YigI is a medium/long-chain acyl-CoA thioesterase from Bacillaceae. The site considered here spans the end of a helix, neighbouring strands and the loops around them, and the binder is a 63-residue minibinder with three helices.

Target sequence: MQEELHKLLDEVLKTADEEEVISIRQLLNGVKRKQNNLNESIIGGIFAMDKSTVDGNFTISIPITEVTHNSLKIVHGGVTATLVDTAMGTLANMMLPEGYGAVTTNLTVHYVSPGVGEELFASASIVHKGTKTMVVEGKVTNSSGKLVAHSTGSFFIFEKK

Starting binder: SFEERFWKAAAEFAERFSKAKTEEEFQELRRDLVASFKKNGFAPKNAEMLARQHRKLFDQAQQ

In silico complex, binder last:
């Protein structure tokens, strides 16, 4: 298994351009982020998601890189959605006591400007917290503070067994 | 509320962590954070998440 992986990497690197080499490095570092417990998932790691809780505000940032781009060299709409869903879902789970979790049941994302710049920041806030459901609001801004997307999500609260 | 208690605790620890100068001080605060979250009924993974954020800040301040 590991020998096949080394061979695959050699084959890719044989023809890779500079941007592809940089992207491979980001992907491998993303796995290391999960191994080092900096991220809880591979997808969080490969996007280098960085969580922050400042002054009661929860945010997650990602760098804008070739890994995040669509064919137009702007952040792929699916990446923006993944970022804001992760921010809202993490906040939803943070606001539950031990033994409970929350999963996304609905996600709506309104894209209002292209994801360009150096970073995207997703922020989240609780709109409603019931016994079985939460409604959470999310926003994505870029490094210049421009709104890239606005989101709402609903979450189902469950007891872990 | 649970949310108000959570953010109050997070802010209080953020101030304490910002003053840590040594690894020993950091580790003591980490243990206090974990114990505080357990006492308040906050999920342990959230204490771990906050500790990782403060670890990153602490390591950056040492550079």
């Amino acid at each position: 298994m590991q020998e096949e992986l080394h061979k695959l990497l050699d084959e890719v690197l044989k023809t890779a351009d500079e941007e592809e080499v940089i992207s491979i490095r980001q992907l491998l570092n993303g796995v290391k982020r999960k191994q080092n417990n900096l991220n809880e998932s591979i997808i969080g790691g490969i996007f280098a998601m960085d969580k922050s809780t400042v002054d009661g505000n929860f945010t997650i940032s990602i760098p804008i890189t070739e890994v995040t781009h669509n064919s137009l060299k702007i952040v792929h709409g699916g990446v923006t959605a993944t970022l804001v869903d992760t921010a809202m879902g993490t906040l939803a789970n943070m606001m539950l006591p031990e033994g409970y979790g929350a999963v996304t049941t609905n996600l709506t994302v309104h894209y209002v400007s292209p994801g360009v710049g150096e970073e995207l920041f997703a922020s989240a806030s609780i709109v409603h917290k019931g016994t079985k459901t939460m409604v959470v609001e999310g926003k994505v801004t870029n490094s210049s503070g421009k709104l890239v997307a606005h989101s709402t999500g609903s979450f189902f609260i469950f007891e872990k067994k | 509320s649970f949310e108000e208690r959570f953010w109050k605790a997070a802010a209080e620890f953020a101030e304490r962590f910002s003053k840590a100068k040594t690894e020993e001080e950091f580790q003591e605060l980490r243990r206090d954070l974990v114990a505080s979250f357990k006492k308040n009924g906050f999920a342990p993974k959230n204490a771990e998440m906050l500790a990782r954020q403060h670890r990153k800040l602490f390591d950056q301040a040492q550079q």

Every structure and every verdict on binding below comes from computation, not experiment. Each mutant is made from the incumbent, the best binder so far, and compared with it.

The first mutant is p.Glu3Arg + p.Gly41Ala. In helix 1, Glu3 rests on target Met95 and forms a salt bridge with target Lys129, while Gly41, in a loop, shares a backbone hydrogen bond with target Glu98. The model predicts impaired binding. The Met95 contact and backbone bond survive, but the salt bridge goes and the binder shifts. Charge repulsion is a plausible cause, though the alanine may contribute.

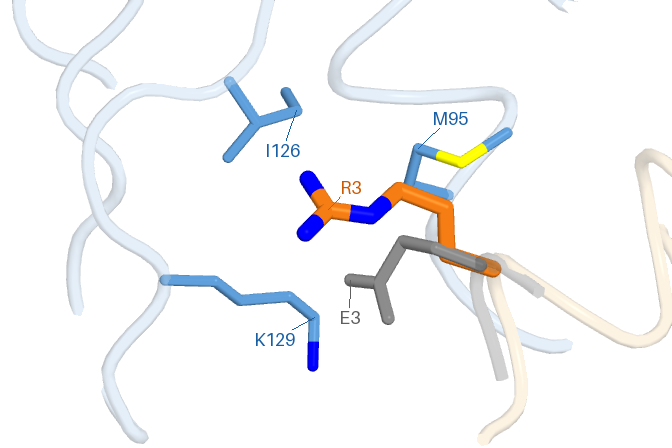
p.Glu3Arg near target Met95 and Lys129, with the old side chain gray, the new one orange and target residues blue. The close-ups each come from a single predicted structure, whose polar contacts are dashed; a bond that most other predictions lack is treated as absent in the text.

Next comes p.Glu3Asp + p.Met49Gln + p.Gln53Tyr. Besides Glu3, this alters two helix 3 residues: Met49, lying against target Lys51 and Met94, and Gln53, which touches target Ser52 and hydrogen-bonds to Thr53. Given these mutations, the binder is predicted to bind far worse. The model cannot place it reliably, so the cause stays unresolved.

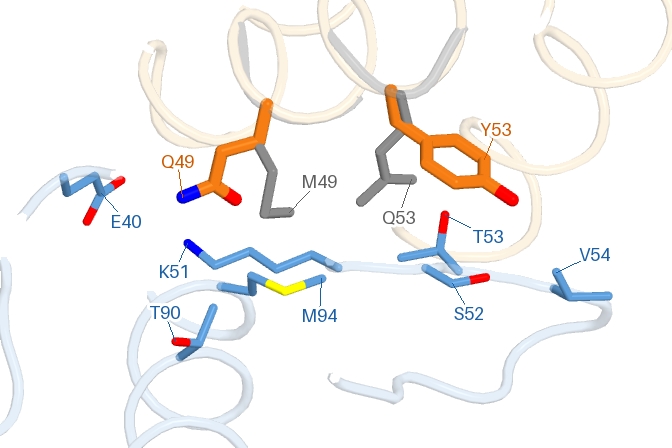
p.Met49Gln + p.Gln53Tyr laid onto the earlier pose, near target Lys51, Ser52, Thr53 and Met94.

In p.Ala43Gln + p.Lys45Gln, the original loop alanine only grazes target Leu96 and Glu98, and Lys45, in helix 3, sits near the like-charged target Lys160. The predicted direction for binding is upward. Gln43 meets target Pro97 and hydrogen-bonds to the backbone of Asn93, Leu96, Pro97 and Tyr100, while Gln45 touches target Asn39. New bonds and relief of repulsion could both help, despite the loss of Glu3's salt bridge. This becomes the incumbent.

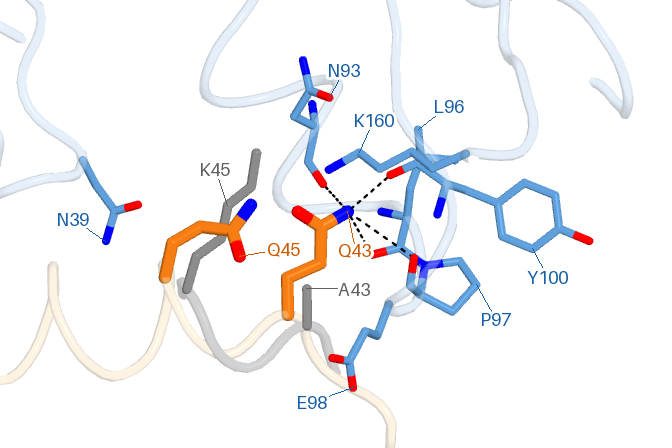
p.Ala43Gln + p.Lys45Gln with target Asn39, Asn93, Leu96, Pro97, Tyr100 and Lys160.

p.Ala10Val enlarges a helix 1 residue with no lasting target contact. In the modelling, it appears neutral. Valine just brushes target Thr53, probably burying too little surface to matter, and is not kept.

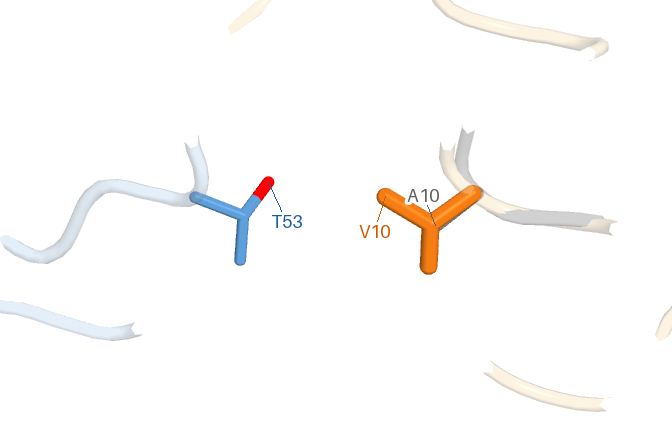
p.Ala10Val beside target Thr53.

Consider p.Phe42Tyr + p.Gln45Leu + p.Lys56Arg. Loop residue Phe42 skims target Glu98, Gln45 touches target Asn39, and Lys56, in helix 3, forms a salt bridge with target Asp50. Predicted affinity is lowered. All these contacts persist, so they do not explain the drop, although Gln43 loses its bond to target Asn93.

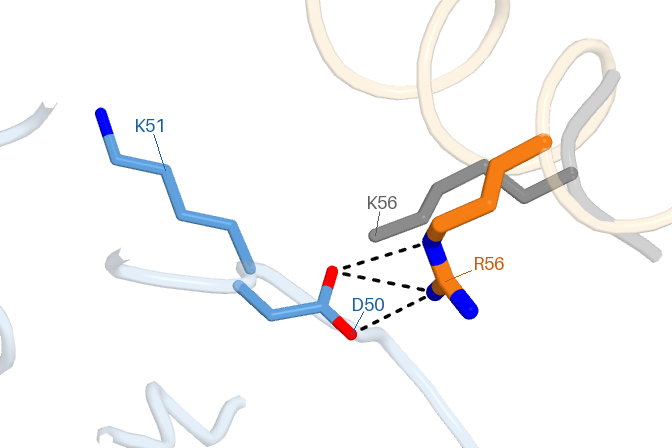
p.Lys56Arg with target Asp50 and Lys51.

p.Trp7Gln + p.Pro44Arg + p.Lys56His replaces that same lysine, the helix 3 proline resting on target Glu98, and a helix 1 tryptophan covering target Thr53, Gly56, Met94 and Met95. The model predicts severely impaired binding, with no dependable pose. Losing a broad hydrophobic ring and a full positive charge could each be costly.

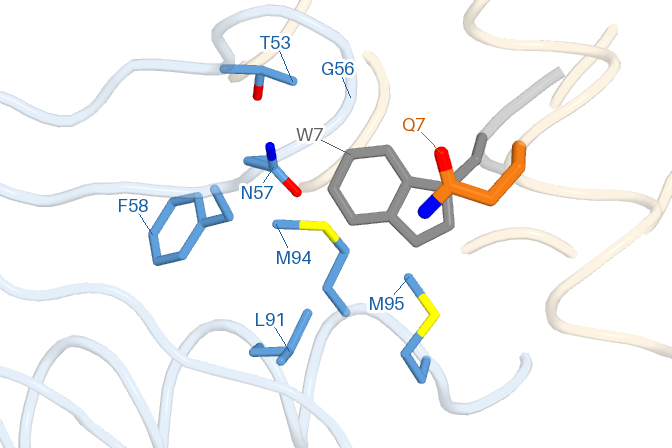
p.Trp7Gln with target Thr53, Gly56, Met94 and Met95.

p.Trp7Phe + p.Gln53Asn shrinks both the tryptophan and the glutamine bonded to target Thr53. This binder is expected to bind much more weakly. Phe7 reaches only target Met95, and Asn53 bonds to the backbone of target Lys51 instead. Both replacements preserve the general chemistry, which suggests that reach matters at one or both positions.

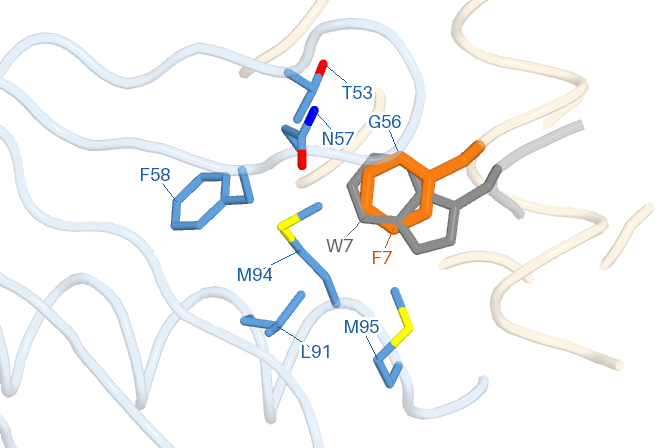
p.Trp7Phe with target Thr53, Gly56, Met94 and Met95.

p.Phe2Met + p.Trp7Tyr changes the tryptophan along with Phe2, which lies across target Met95, Leu96 and Pro97. Predicted binding heads sharply downward. Met2 lets go of target Leu96, and Tyr7 retains only target Gly56. The likely problem is thinner hydrophobic cover from helix 1, though the two mutations cannot be separated.

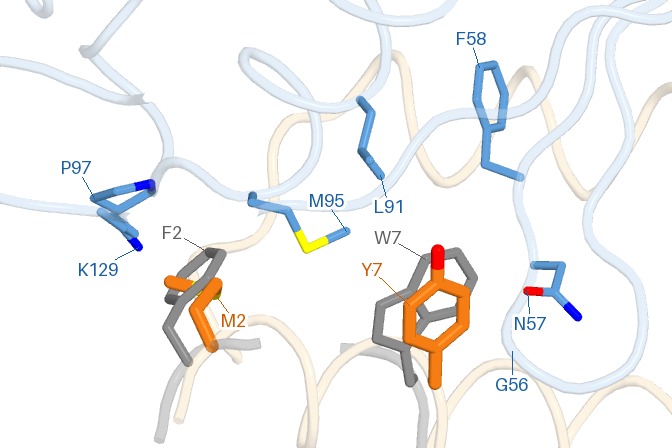
p.Phe2Met + p.Trp7Tyr with target Gly56, Met95 and Pro97.

p.Gln43Met + p.Pro44Ile + p.Asn46Val replaces the backbone-binding glutamine, the proline on target Glu98 and a helix 3 asparagine touching target Met94. Computationally, it appears to compromise binding. Val46 keeps its neighbour and Ile44 makes a backbone bond to target Glu98. Met43 leans on target Asn93 and Leu96 but cannot reproduce glutamine's hydrogen bonds, a possible source of the loss.

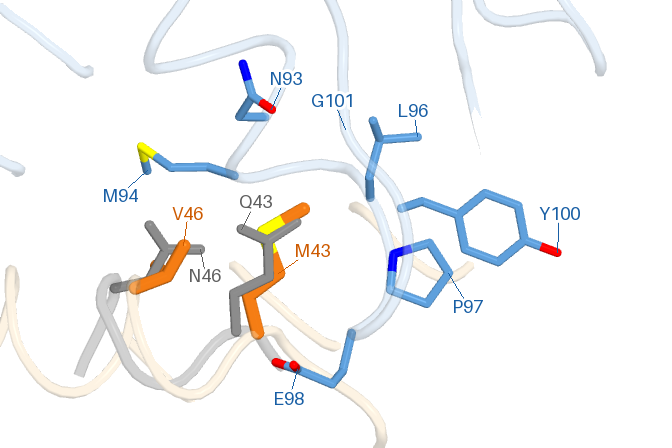
p.Gln43Met + p.Asn46Val with target Asn93, Met94, Leu96 and Pro97.

Take p.Phe6Tyr + p.Phe42Met + p.Gln43Phe. Phe6, in helix 1, sits on target Met94 and Met95, Phe42 skims target Glu98, and Gln43 holds the target backbone. Predicted affinity is neither clearly raised nor lowered. Tyr6 keeps only Met94, and the other two make no stable contact. The binder adopts a different pose, so the tie says little about these positions in the original one. The incumbent stays.

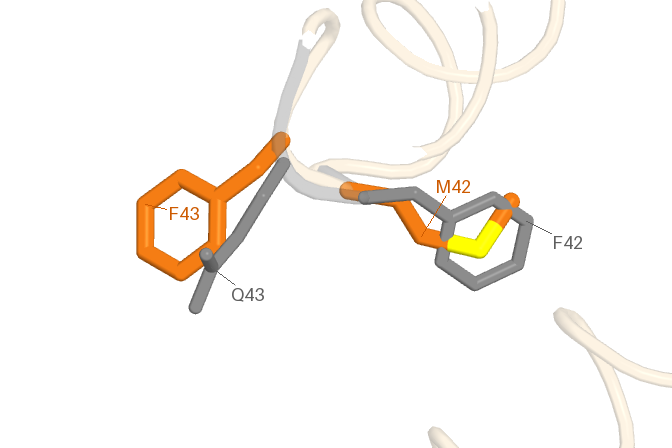
p.Phe42Met + p.Gln43Phe with the old binder laid onto the new pose, and no target residue close enough to draw.

p.Lys56Tyr changes only the partner of target Asp50. The model predicts heavily impaired binding. Tyrosine finds no lasting contact, and nearby hydrogen bonds rearrange. This lone mutation is good evidence that the salt bridge matters.

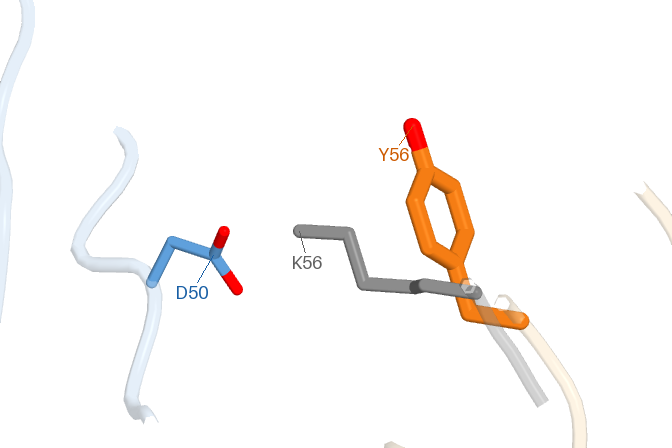
p.Lys56Tyr with target Asp50.

p.Asn46Ser shortens the residue touching target Met94. With it, the binder is predicted to bind better. Serine hardly reaches Met94, and Trp7 loses its contact there too, so the contacts do not explain the gain. Perhaps a smaller side chain is easier to accommodate. This is the new incumbent.

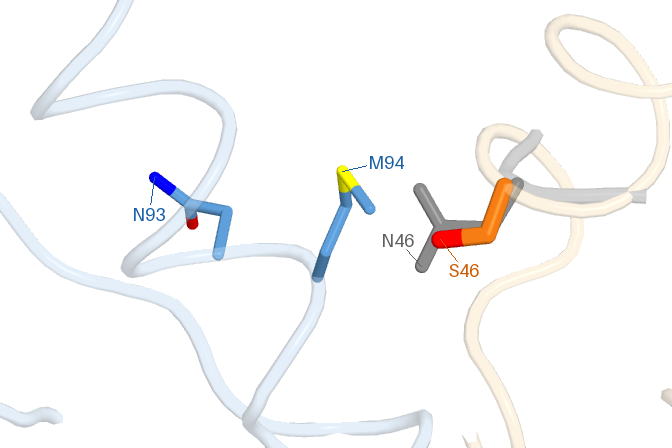
p.Asn46Ser with target Asn93 and Met94.

p.Arg52Asn alters a helix 3 arginine that touches and hydrogen-bonds to target Asn37. Predicted binding shows no real movement. Asparagine only grazes Asn37, suggesting that the arginine's contact adds little in this design. Arg52 stays.

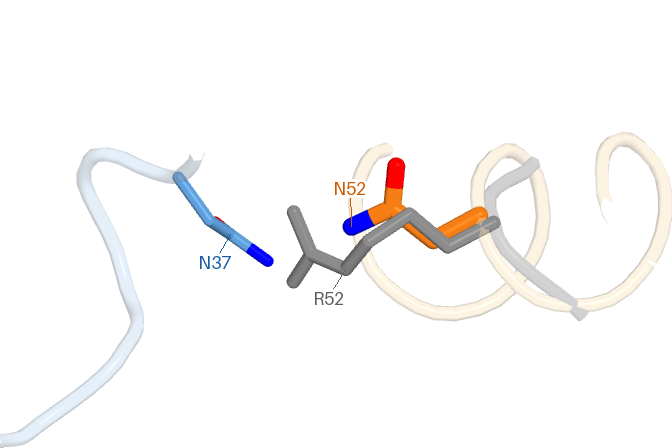
p.Arg52Asn with target Asn37.

p.Ser36Ala falls in helix 2, where the serine has no stable target contact. It appears neutral in the prediction. Alanine makes no contact either, as expected away from the interface, and is not adopted.

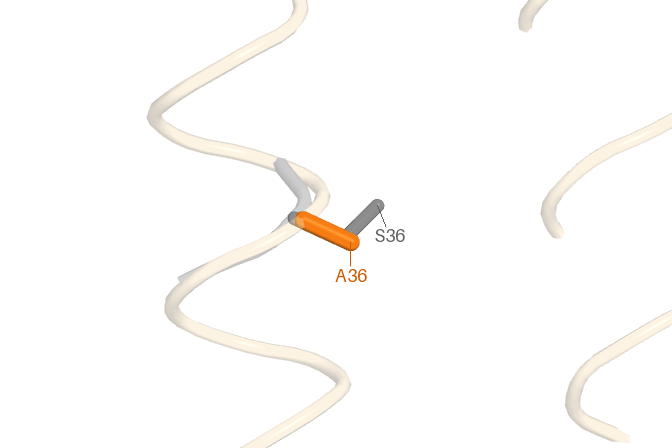
p.Ser36Ala, with no target residue close enough to draw.

Now consider p.Val34Phe + p.Pro44Arg + p.Met49Ile. Val34, in helix 2, stays clear of the target, Pro44 rests on target Glu98, and Met49 touches target Lys51, Phe58 and Met94. Predicted affinity is raised. Phe34 makes no contact, Arg44 bonds through its backbone to Glu98, and Ile49 keeps just Lys51. Arg52 also settles against target Leu38. The new backbone bond, which proline's nitrogen cannot donate, may help, but no mutation can be credited alone. All three enter the incumbent.

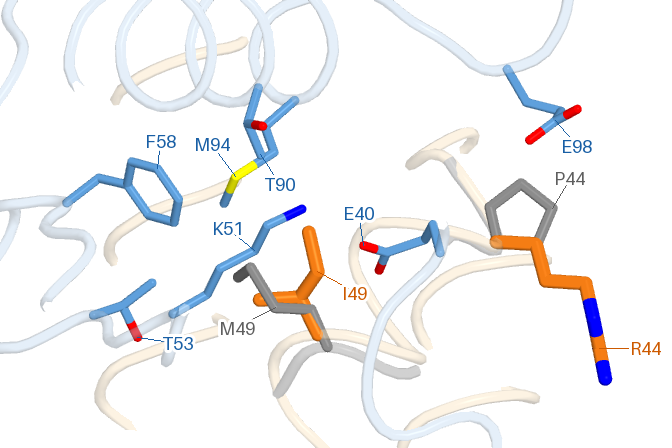
p.Pro44Arg + p.Met49Ile with target Lys51, Phe58, Met94 and Glu98.

p.Phe2Tyr + p.Ser46Phe enlarges the ring on target Met95, Leu96 and Pro97, and the serine beside target Met94. The model predicts greatly impaired binding. Tyr2 keeps its contacts and adds a bond to the backbone of target Leu96, while Phe46 presses on target Asn93 and Met94. Crowding at position 46 would fit the earlier serine result, but a poorly suited hydroxyl at position 2 is also possible.

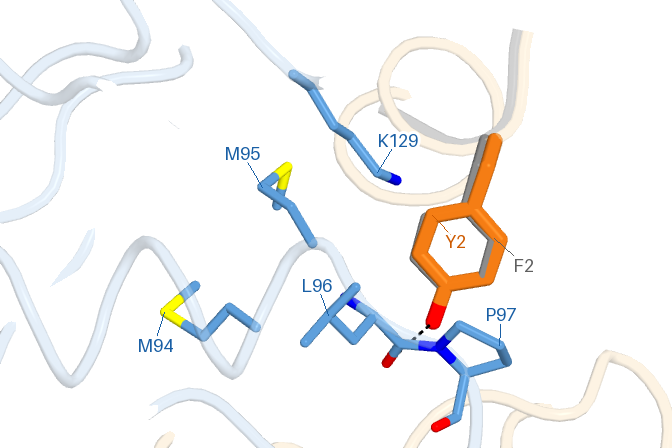
p.Phe2Tyr with target Met95, Leu96 and Pro97.

p.Ile49Gln puts a polar side chain in place of the isoleucine against target Lys51. The binder is predicted to bind worse. Glutamine keeps the contact and bonds to that lysine's backbone, but Arg52 loses its hold on target Asn37, Leu38 and Glu40. The new bond may not repay the cost of partly burying an amide.

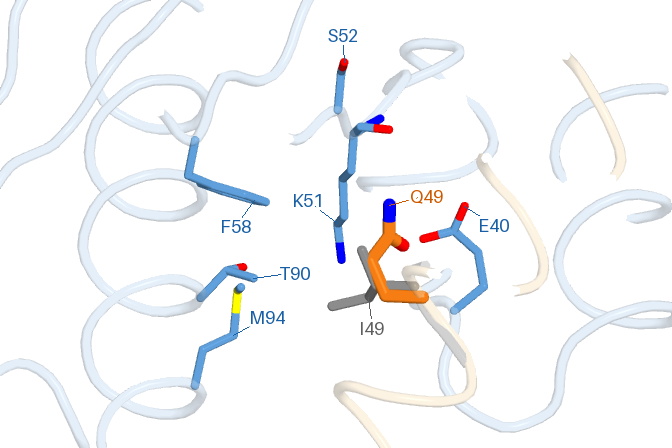
p.Ile49Gln with target Glu40, Lys51 and Phe58.

p.Gln43Tyr + p.Arg52Lys replaces the glutamine bonded to the backbone of target Asn93, Leu96 and Tyr100, and the arginine spanning target Asn37, Leu38 and Glu40. The predicted direction is steeply downward. The binder shifts and neither new residue holds a contact. Since asparagine was tolerated at position 52 in an earlier incumbent, losing Gln43 is the stronger suspect, though this is unproven.

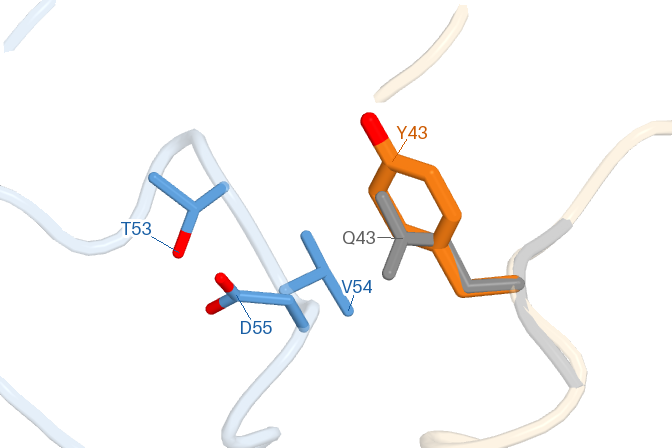
p.Gln43Tyr with the old binder laid onto the new pose, near target Thr53, Val54 and Asp55.

The best design overall carries p.Val34Phe + p.Ala43Gln + p.Pro44Arg + p.Lys45Gln + p.Asn46Ser + p.Met49Ile. It is predicted to bind far better than the start, through a confidently modelled interface.

Final binder: SFEERFWKAAAEFAERFSKAKTEEEFQELRRDLFASFKKNGFQRQSAEILARQHRKLFDQAQQ

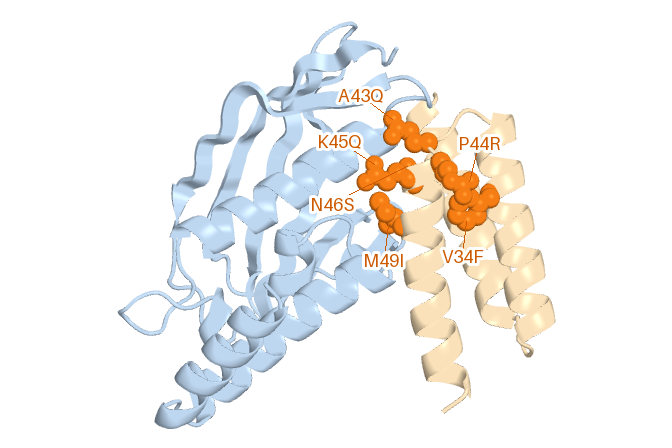
The final complex, with the target pale blue, the binder pale orange and side chains that differ from the start as orange spheres.

The predictions favor a binder that covers target Met94 through Pro97 with large hydrophobic rings: Phe2, Phe6 and Trp7, the last also reaching target Thr53 and Gly56. Around that patch they favor well-placed polar groups. Gln43 bonds to the target's exposed backbone, Gly41 and Arg44 make backbone bonds with target Glu98, and Gln53 reaches target Ser52 and Thr53. Lys56 pairs with target Asp50, the best-supported charge interaction, and Glu3 with target Lys129. Position 46 does best small and position 49 nonpolar, while position 52 appears more forgiving.

The predictions argue against removing the positive charge at position 56 or putting glutamine at 49. With less certainty, because these mutations came in groups, they also discourage shrinking Trp7, adding bulk at 46, trading Gln43 for a hydrophobic residue, and placing positive charge beside target Lys129 or Lys160.